Substitutions in a nanobody against a YokU family protein

The target is a YokU family protein from Bacillaceae.

Target sequence: MNCMWCENNQIKEAKKDCYWILPDGLSSVQILQVPALSCKNCGLYLTDEMNHEIDFALYTRNLPTRKKEILYEELINAPYKATF

Starting nanobody: QVQLVESGGGLVQPGGSLRLSCAASGFTNLFASAPIVGWFRQAPGQGLEAVAAILKKGDYIYYADSVKGRFTISRDNSKNTLYLQMNSLRAEDTAVYYCAALVEDSYSPGGYKAYWGQGTLVTVSS

The predicted pose of the binder on its target:
């Protein structure tokens, strides 16, 4: 697998803490220990697919309403909202 | 008044195909403009799960692992209609399938409002 930024082939699996703007457009959450890629030249990054899956989860999962931080595993394992 | 109406469900044998449709009315260009549109399902005694969705941001298409390669979500914006093509159906695909759209709404908690269809039953059995 090549780096999406510089195309070198020295990519490793890593984890990264990320800030995300919530779907309301007004507040943010820190998502901890997000699966990421580490490129020797470019550092840590998420693929477009990884970013979109987090967006999808933030829109559709039933999450605690007052947390400012959430683990990635908590996010992707939360139940889907009964109504959105 | 916004309405989503599913059709195309029914009884089909394993390995068969079905095409679900979800027509929207009361909201022009709903499936073209909503941040998330998609199909969800609920099997007997199970929770709701996402099957496939189109995210406007990045023009991204999500599929559950259990349906990748077998199901295809698409839309026809000229007909304000969302589709789910289901191929190679299995008994575990038996569920009520719902279409849904999340739209922006500044008066709702979280800034979004969801519209749901009534559901269409898909039964996969020999």
């Amino acid at each position: 697998m090549n780096c999406m930024w510089c195309e070198n082939n020295q990519i490793k699996e890593a984890k990264k803490d990320c800030y995300w703007i919530l779907p309301d457009g007004l507040s943010s959450v820190q998502i901890l220990q997000v699966p990421a890629l580490s490129c020797k030249n470019c550092g840590l990054y998420l693929t477009d697919e990884m970013n979109h899956e987090i967006d999808f989860a933030l829109y559709t999962r039933n999450l605690p309403t007052r947390k400012k931080e959430i683990l990635y595993e908590e996010l992707i394992n939360a139940p889907y909202k009964a109504t959105f | 008044q916004v309405q989503l109406v599913e059709s195309g469900g029914g009884l089909v044998q394993p390995g068969g195909s079905l095409r679900l449709s979800c027509a929207a009315s009361g909201f022009t260009n709903l499936f073209a403009s909503a941040p998330i549109v998609g199909w969800f399902r609920q099997a007997p005694g199970q929770g709701l799960e996402a099957v496939a969705a189109i995210l406007k941001k990045g023009d991204y298409i999500y599929y559950a692992d259990s349906v990748k390669g077998r199901f295809t979500i698409s839309r026809d914006n000229s007909k304000n209609t969302l589709y789910l093509q289901m191929n190679s159906l299995r008994a575990e695909d038996t569920a009520v399938y719902y279409c849904a759209a999340l739209v922006e709404d500044s008066y709702s908690p979280g800034g979004y409002k969801a519209y749901w269809g009534q559901g269409t039953l898909v039964t996969v059995s020999s």

The site considered here comprises a helix bearing target His52, Asp55, Phe56, Tyr59 and Thr60, the loops around Pro23 and Arg66, and the tail from Tyr80 to Phe84. All structures and binding changes are computed, with nothing measured at the bench. Numbering is sequential along each chain and follows no antibody scheme. Substitutions are always in the binder, and the parent is the best design so far.

1. Gly110Asp, in CDR3, gives no predicted change from the parent. Neither design settles into a reliable pose, so there are no contacts to interpret, and the parent stays.

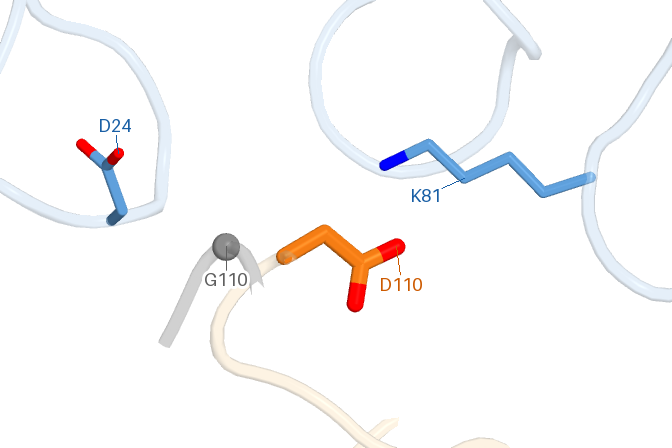
Gly110Asp with target Asp24 and Lys81; close-ups show the old side chain in gray, the new in orange and target residues in blue. Only one of the repeated predictions is pictured each time, with dashes for its possible hydrogen bonds; only those that persist from model to model count as bonds in the text.

2. Lys57Val, in CDR2, leaves predicted binding flat. Trading a long cationic side chain for a small hydrophobic one leaves the docking uncertain, and the lysine remains.

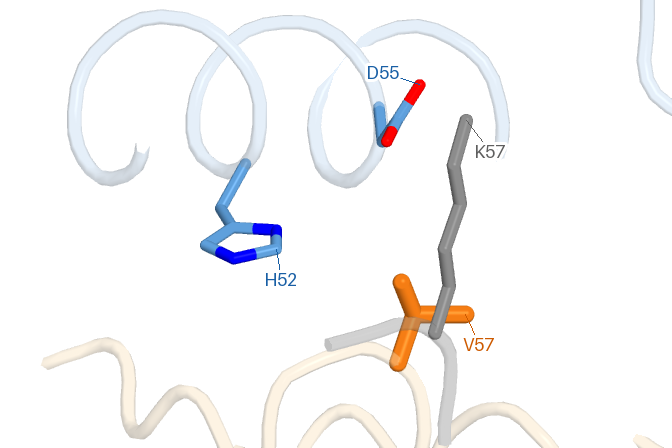
Lys57Val with target His52 and Asp55.

3. Once Pro35Asp is in CDR1, affinity is expected to be unchanged. Aspartate frees the backbone and adds a charge, but no dependable pose emerges, and it is set aside.

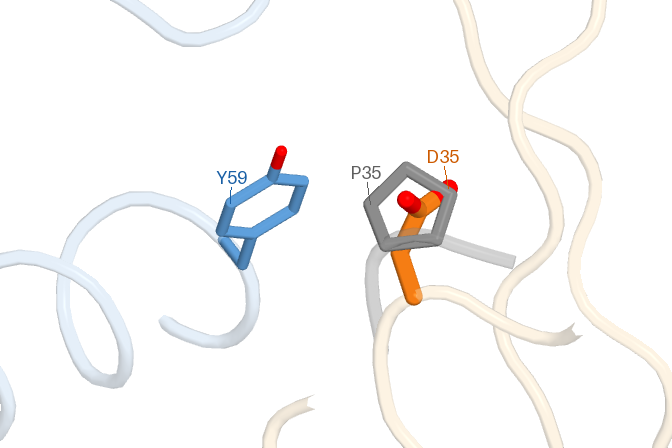
Pro35Asp with target Tyr59.

4. If Tyr60Lys is introduced in CDR2, the computed verdict is impaired binding. The aromatic ring may be useful, though without a reliable pose the contacts cannot say why. Tyrosine stays.

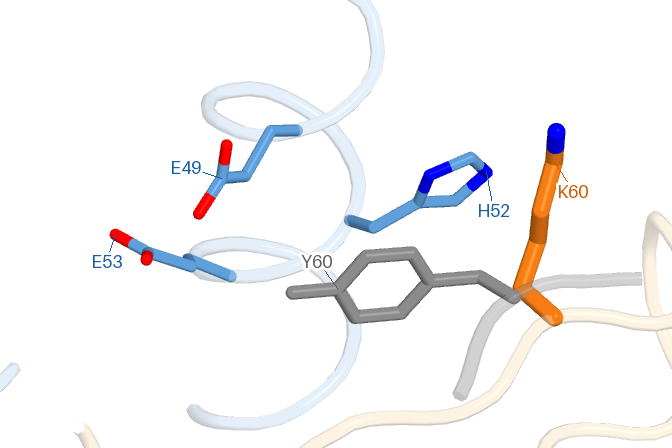
Tyr60Lys with target Glu49, His52 and Glu53.

5. Leu55Phe in CDR2 with Tyr112Ile in CDR3 is predicted to match the parent. One loop gains a ring and the other loses one, the placement remains unresolved, and neither substitution is kept.

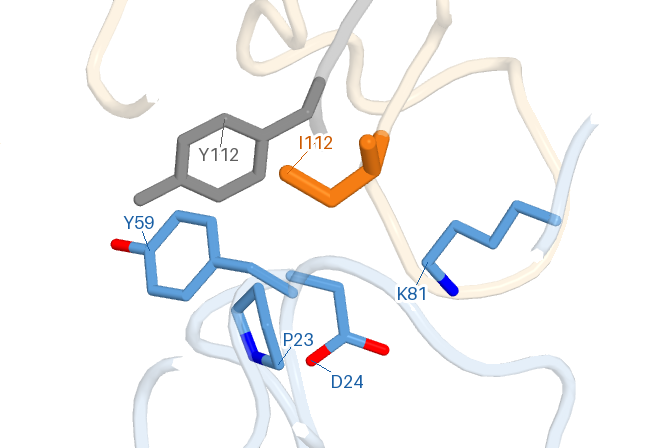
Tyr112Ile with target Pro23, Asp24, Tyr59 and Lys81.

6. Pro35Phe in CDR1 with Tyr60Met in CDR2 brings predicted binding down, and both are dropped. Losing binder Tyr60 is again a suspect, but there is no trustworthy pose and the two effects cannot be separated.

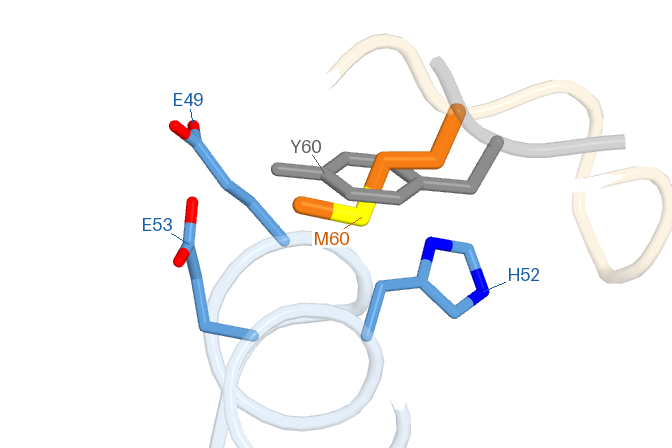
Tyr60Met with target Glu49, His52 and Glu53.

7. Once Leu102Phe is in CDR3, predicted affinity is higher. The nanobody now takes a defined position, with the new ring against target Thr60 and Lys81. A broad, rigid side chain plausibly spans the threonine methyl and the lysine's aliphatic stem better than leucine, linking the target's helix and tail. This becomes the parent.

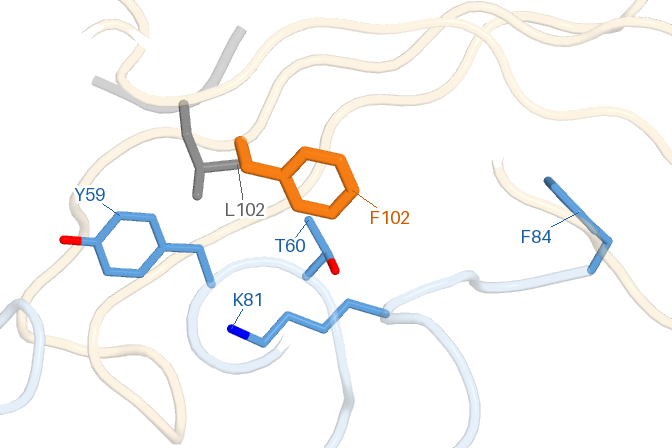
Leu102Phe with target Tyr59, Thr60, Lys81 and Phe84.

8. If Leu55Val is introduced in CDR2, the prediction is no change. Leucine touches target His52 and Phe56, whereas the shorter valine reaches only Phe56. Elsewhere, binder Tyr112 picks up target Lys81 and binder Trp116 picks up target Tyr80, while binder Leu48 and Tyr98 leave target Phe84. The gains and losses may cancel, and leucine stays.

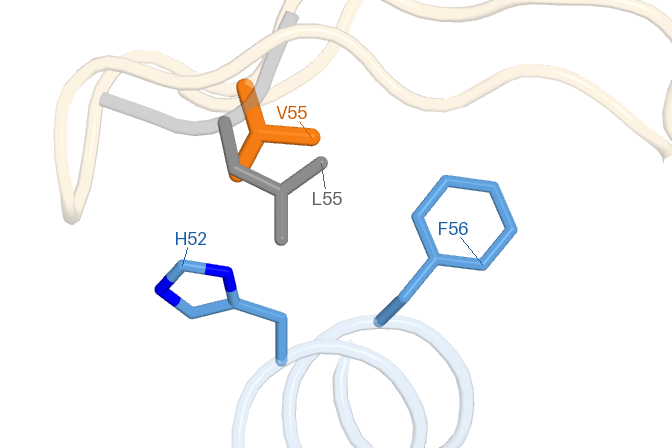
Leu55Val with target His52 and Phe56.

9. Tyr60Ser, in CDR2, is a predicted regression from the parent. The tyrosine rests against target His52, and with serine the whole pose becomes uncertain. Serine is probably too small to replace that contact between rings, and it is discarded.

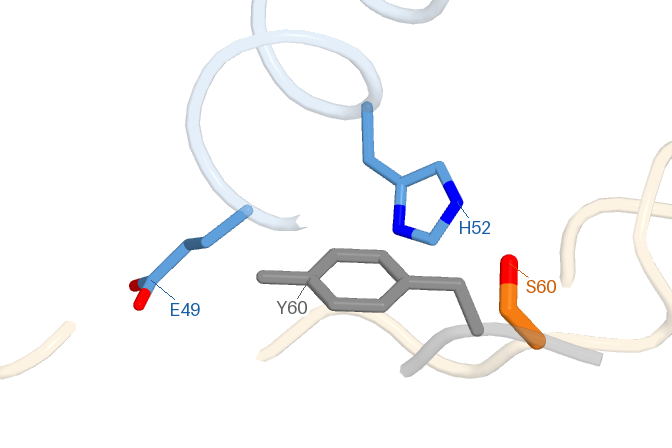
Tyr60Ser with target Glu49 and His52.

10. Tyr112Val, in CDR3, sends predicted binding sharply up. Valine keeps the tyrosine's contacts with target Pro23 and Tyr59 and adds Lys81. Binder Glu104 gains a hydrogen bond to target Tyr59, although binder Leu48 and Trp116 lose target Phe84, and binder Tyr62 loses target Phe56. Less bulk may let CDR3 seat more closely. The similar isoleucine showed no benefit in trial 5, but it came with Leu55Phe and before there was a defined pose. Valine is carried forward.

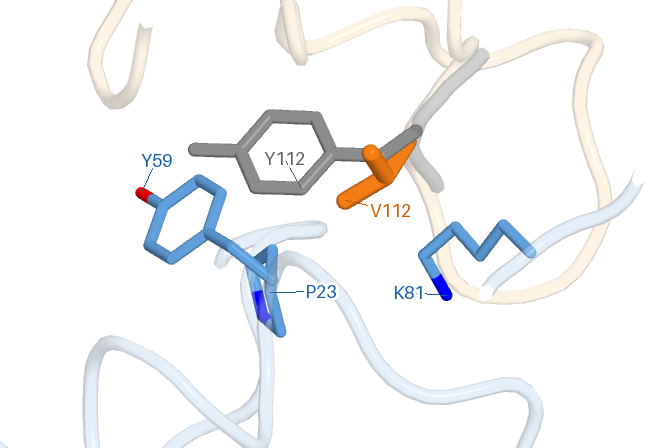
Tyr112Val with target Pro23, Tyr59 and Lys81.

11. Once Phe102Ile and Gly111Ile are in CDR3, expected affinity is far lower. In the parent, binder Phe102 lies against target Thr60 and binder Gly111 only grazes target Pro23 and Asp24; the variant has no reliable pose. A cost for losing the ring would agree with trial 7, but a branched residue in place of glycine could also strain the loop. Neither is kept.

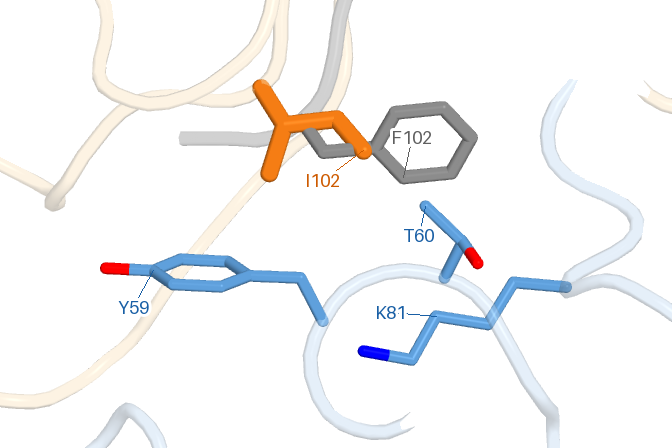
Phe102Ile with target Tyr59, Thr60 and Lys81.

12. If Asp59Gly in CDR2 and Gly110Asp in CDR3 are introduced, the computed verdict is improvement. Binder position 59 makes no persistent target contact either way. Binder Gly110 merely brushes target Pro23 and Asp24, whereas aspartate forms a salt bridge with target Lys81. Framework Trp116 also gains packing against target Lys81, Ala82 and Phe84. The salt bridge is an attractive explanation, perhaps requiring a seated loop that trial 1 lacked, but Asp59Gly may contribute indirectly. Both enter the parent.

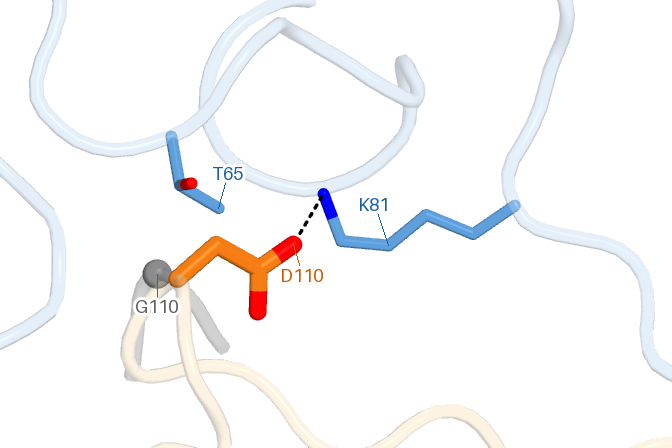
Gly110Asp with target Thr65 and Lys81.

13. Pro35Ser with Ile36Phe, both in CDR1, is a large predicted regression. Serine retains proline's contact with target Tyr59. Isoleucine touches target Phe56, Tyr59 and Thr60, while phenylalanine exchanges Thr60 for Asp55. Binder Tyr62 gains target Phe56, but binder Leu55 loses it, and the salt bridge from binder Lys57 to target Asp55 breaks. The larger ring may crowd CDR2 off the helix, though losing proline's rigidity could matter too. The pair is dropped.

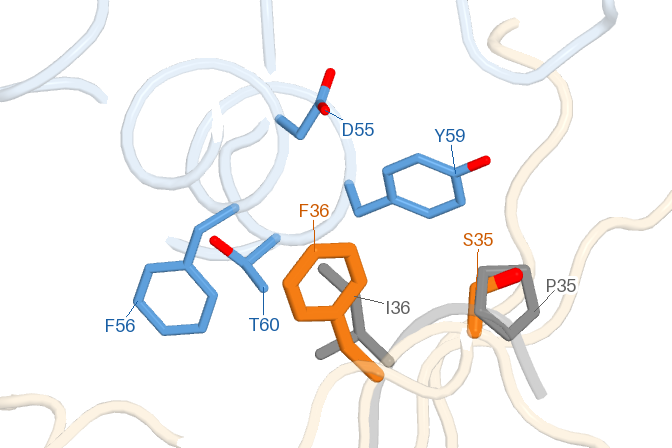
Ile36Phe and Pro35Ser with target Asp55, Phe56, Tyr59 and Thr60.

14. Ile36Val in CDR1 with Val112Glu in CDR3 moves predicted binding up. Binder Val36 keeps target Phe56 and Tyr59 but releases Thr60. Binder position 112 gives up its packing on target Pro23, Tyr59 and Lys81, with glutamate only skimming Asn62, Arg66 and Lys81. The pose shifts: binder Asp105 now lies against target Pro23 and Tyr59, and binder Glu104 trades its hydrogen bond to target Tyr59 for one from its backbone to target Lys81. Binder Asp110 loses its salt bridge. The gain seems to reflect this reseating and cannot be assigned to either substitution alone. Both are kept.

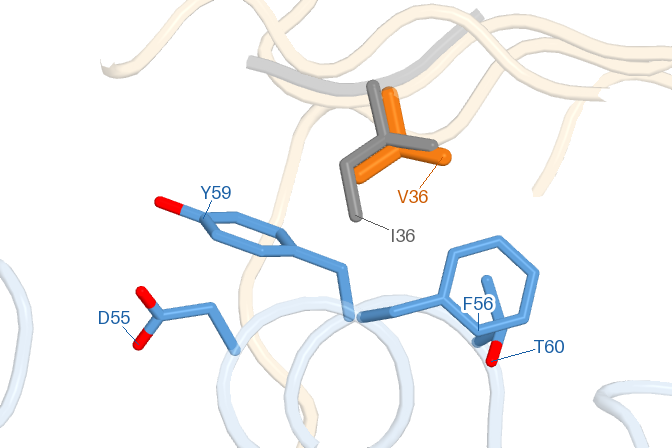
Ile36Val with target Asp55, Phe56, Tyr59 and Thr60.

15. Once Tyr60Arg is in CDR2, modelled affinity is lower. Arginine still touches target His52, but the backbones of binder Tyr107 and Ser108 lose their hydrogen bonds to target Arg66. A flexible chain may hold the orientation less well than a ring, although the local contacts do not explain that distant loss. Tyrosine is retained.

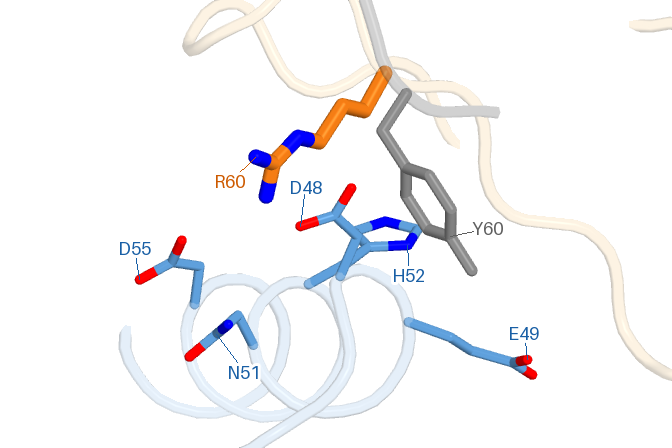
Tyr60Arg with target Asp48, Glu49, Asn51, His52 and Asp55.

16. If Leu55Val in CDR2 and Glu104Arg in CDR3 are introduced, the prediction is severe impairment. Valine again keeps target Phe56 and loses His52. Binder position 104 gives up its backbone hydrogen bond to target Lys81, with arginine bonding to the backbone of target Pro23 instead. Binder Tyr62 gains target Phe56, while binder Tyr107 loses its backbone bond to target Arg66. Leu55Val alone was neutral in an earlier parent, so suspicion falls on the charge reversal near target Lys81, without proof. The parent stands.

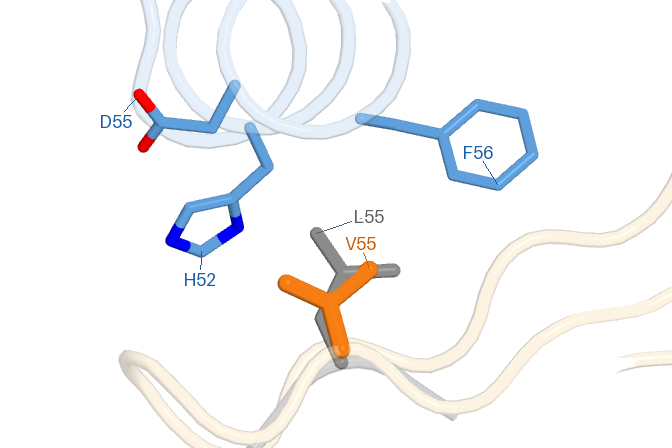
Leu55Val with target His52, Asp55 and Phe56.

The best design is that of trial 14, carrying Ile36Val, Asp59Gly, Leu102Phe, Gly110Asp and Tyr112Glu relative to the start. Its interface is confidently modelled, and it is predicted to bind far better than the starting nanobody.

Final nanobody: QVQLVESGGGLVQPGGSLRLSCAASGFTNLFASAPVVGWFRQAPGQGLEAVAAILKKGGYIYYADSVKGRFTISRDNSKNTLYLQMNSLRAEDTAVYYCAAFVEDSYSPDGEKAYWGQGTLVTVSS

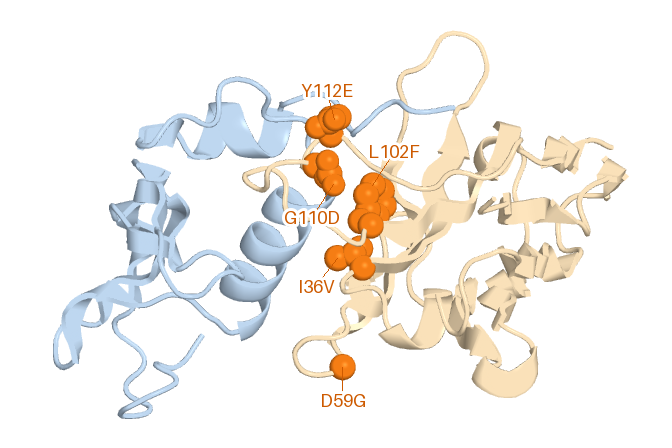
The final complex, with the target pale blue, the binder pale orange and side chains that differ from the start as orange spheres.

The predictions favor a binder that covers the target helix with compact hydrophobic side chains and a few rings. Binder Pro35, Val36, Ala50, Ala53 and Leu55 together cover target Phe56 and Tyr59. An aromatic at binder position 102 spans target Tyr59, Thr60 and Lys81, binder Tyr60 meets target His52, and binder Lys57 pairs with target Asp55.

Beyond the helix, binder Ser106, Tyr107 and Ser108 supply hydrogen bonds along target residues 58 to 67, with the tyrosine nestled among target Leu22, Val29, Leu58 and Leu63. Framework Phe40, Leu48, Tyr98 and Trp116 offer a hydrophobic surface to the target's tail, while the backbones of binder Glu104 and Gly111 hold target Lys81. Most of these positions are supported by the modelled structure alone.

The predictions argue against replacing binder Tyr60 or keeping a bulky ring at position 112. Less certainly, because the substitutions came in pairs, they also disfavor a large side chain at binder position 36 or 111 and a positive charge at 104.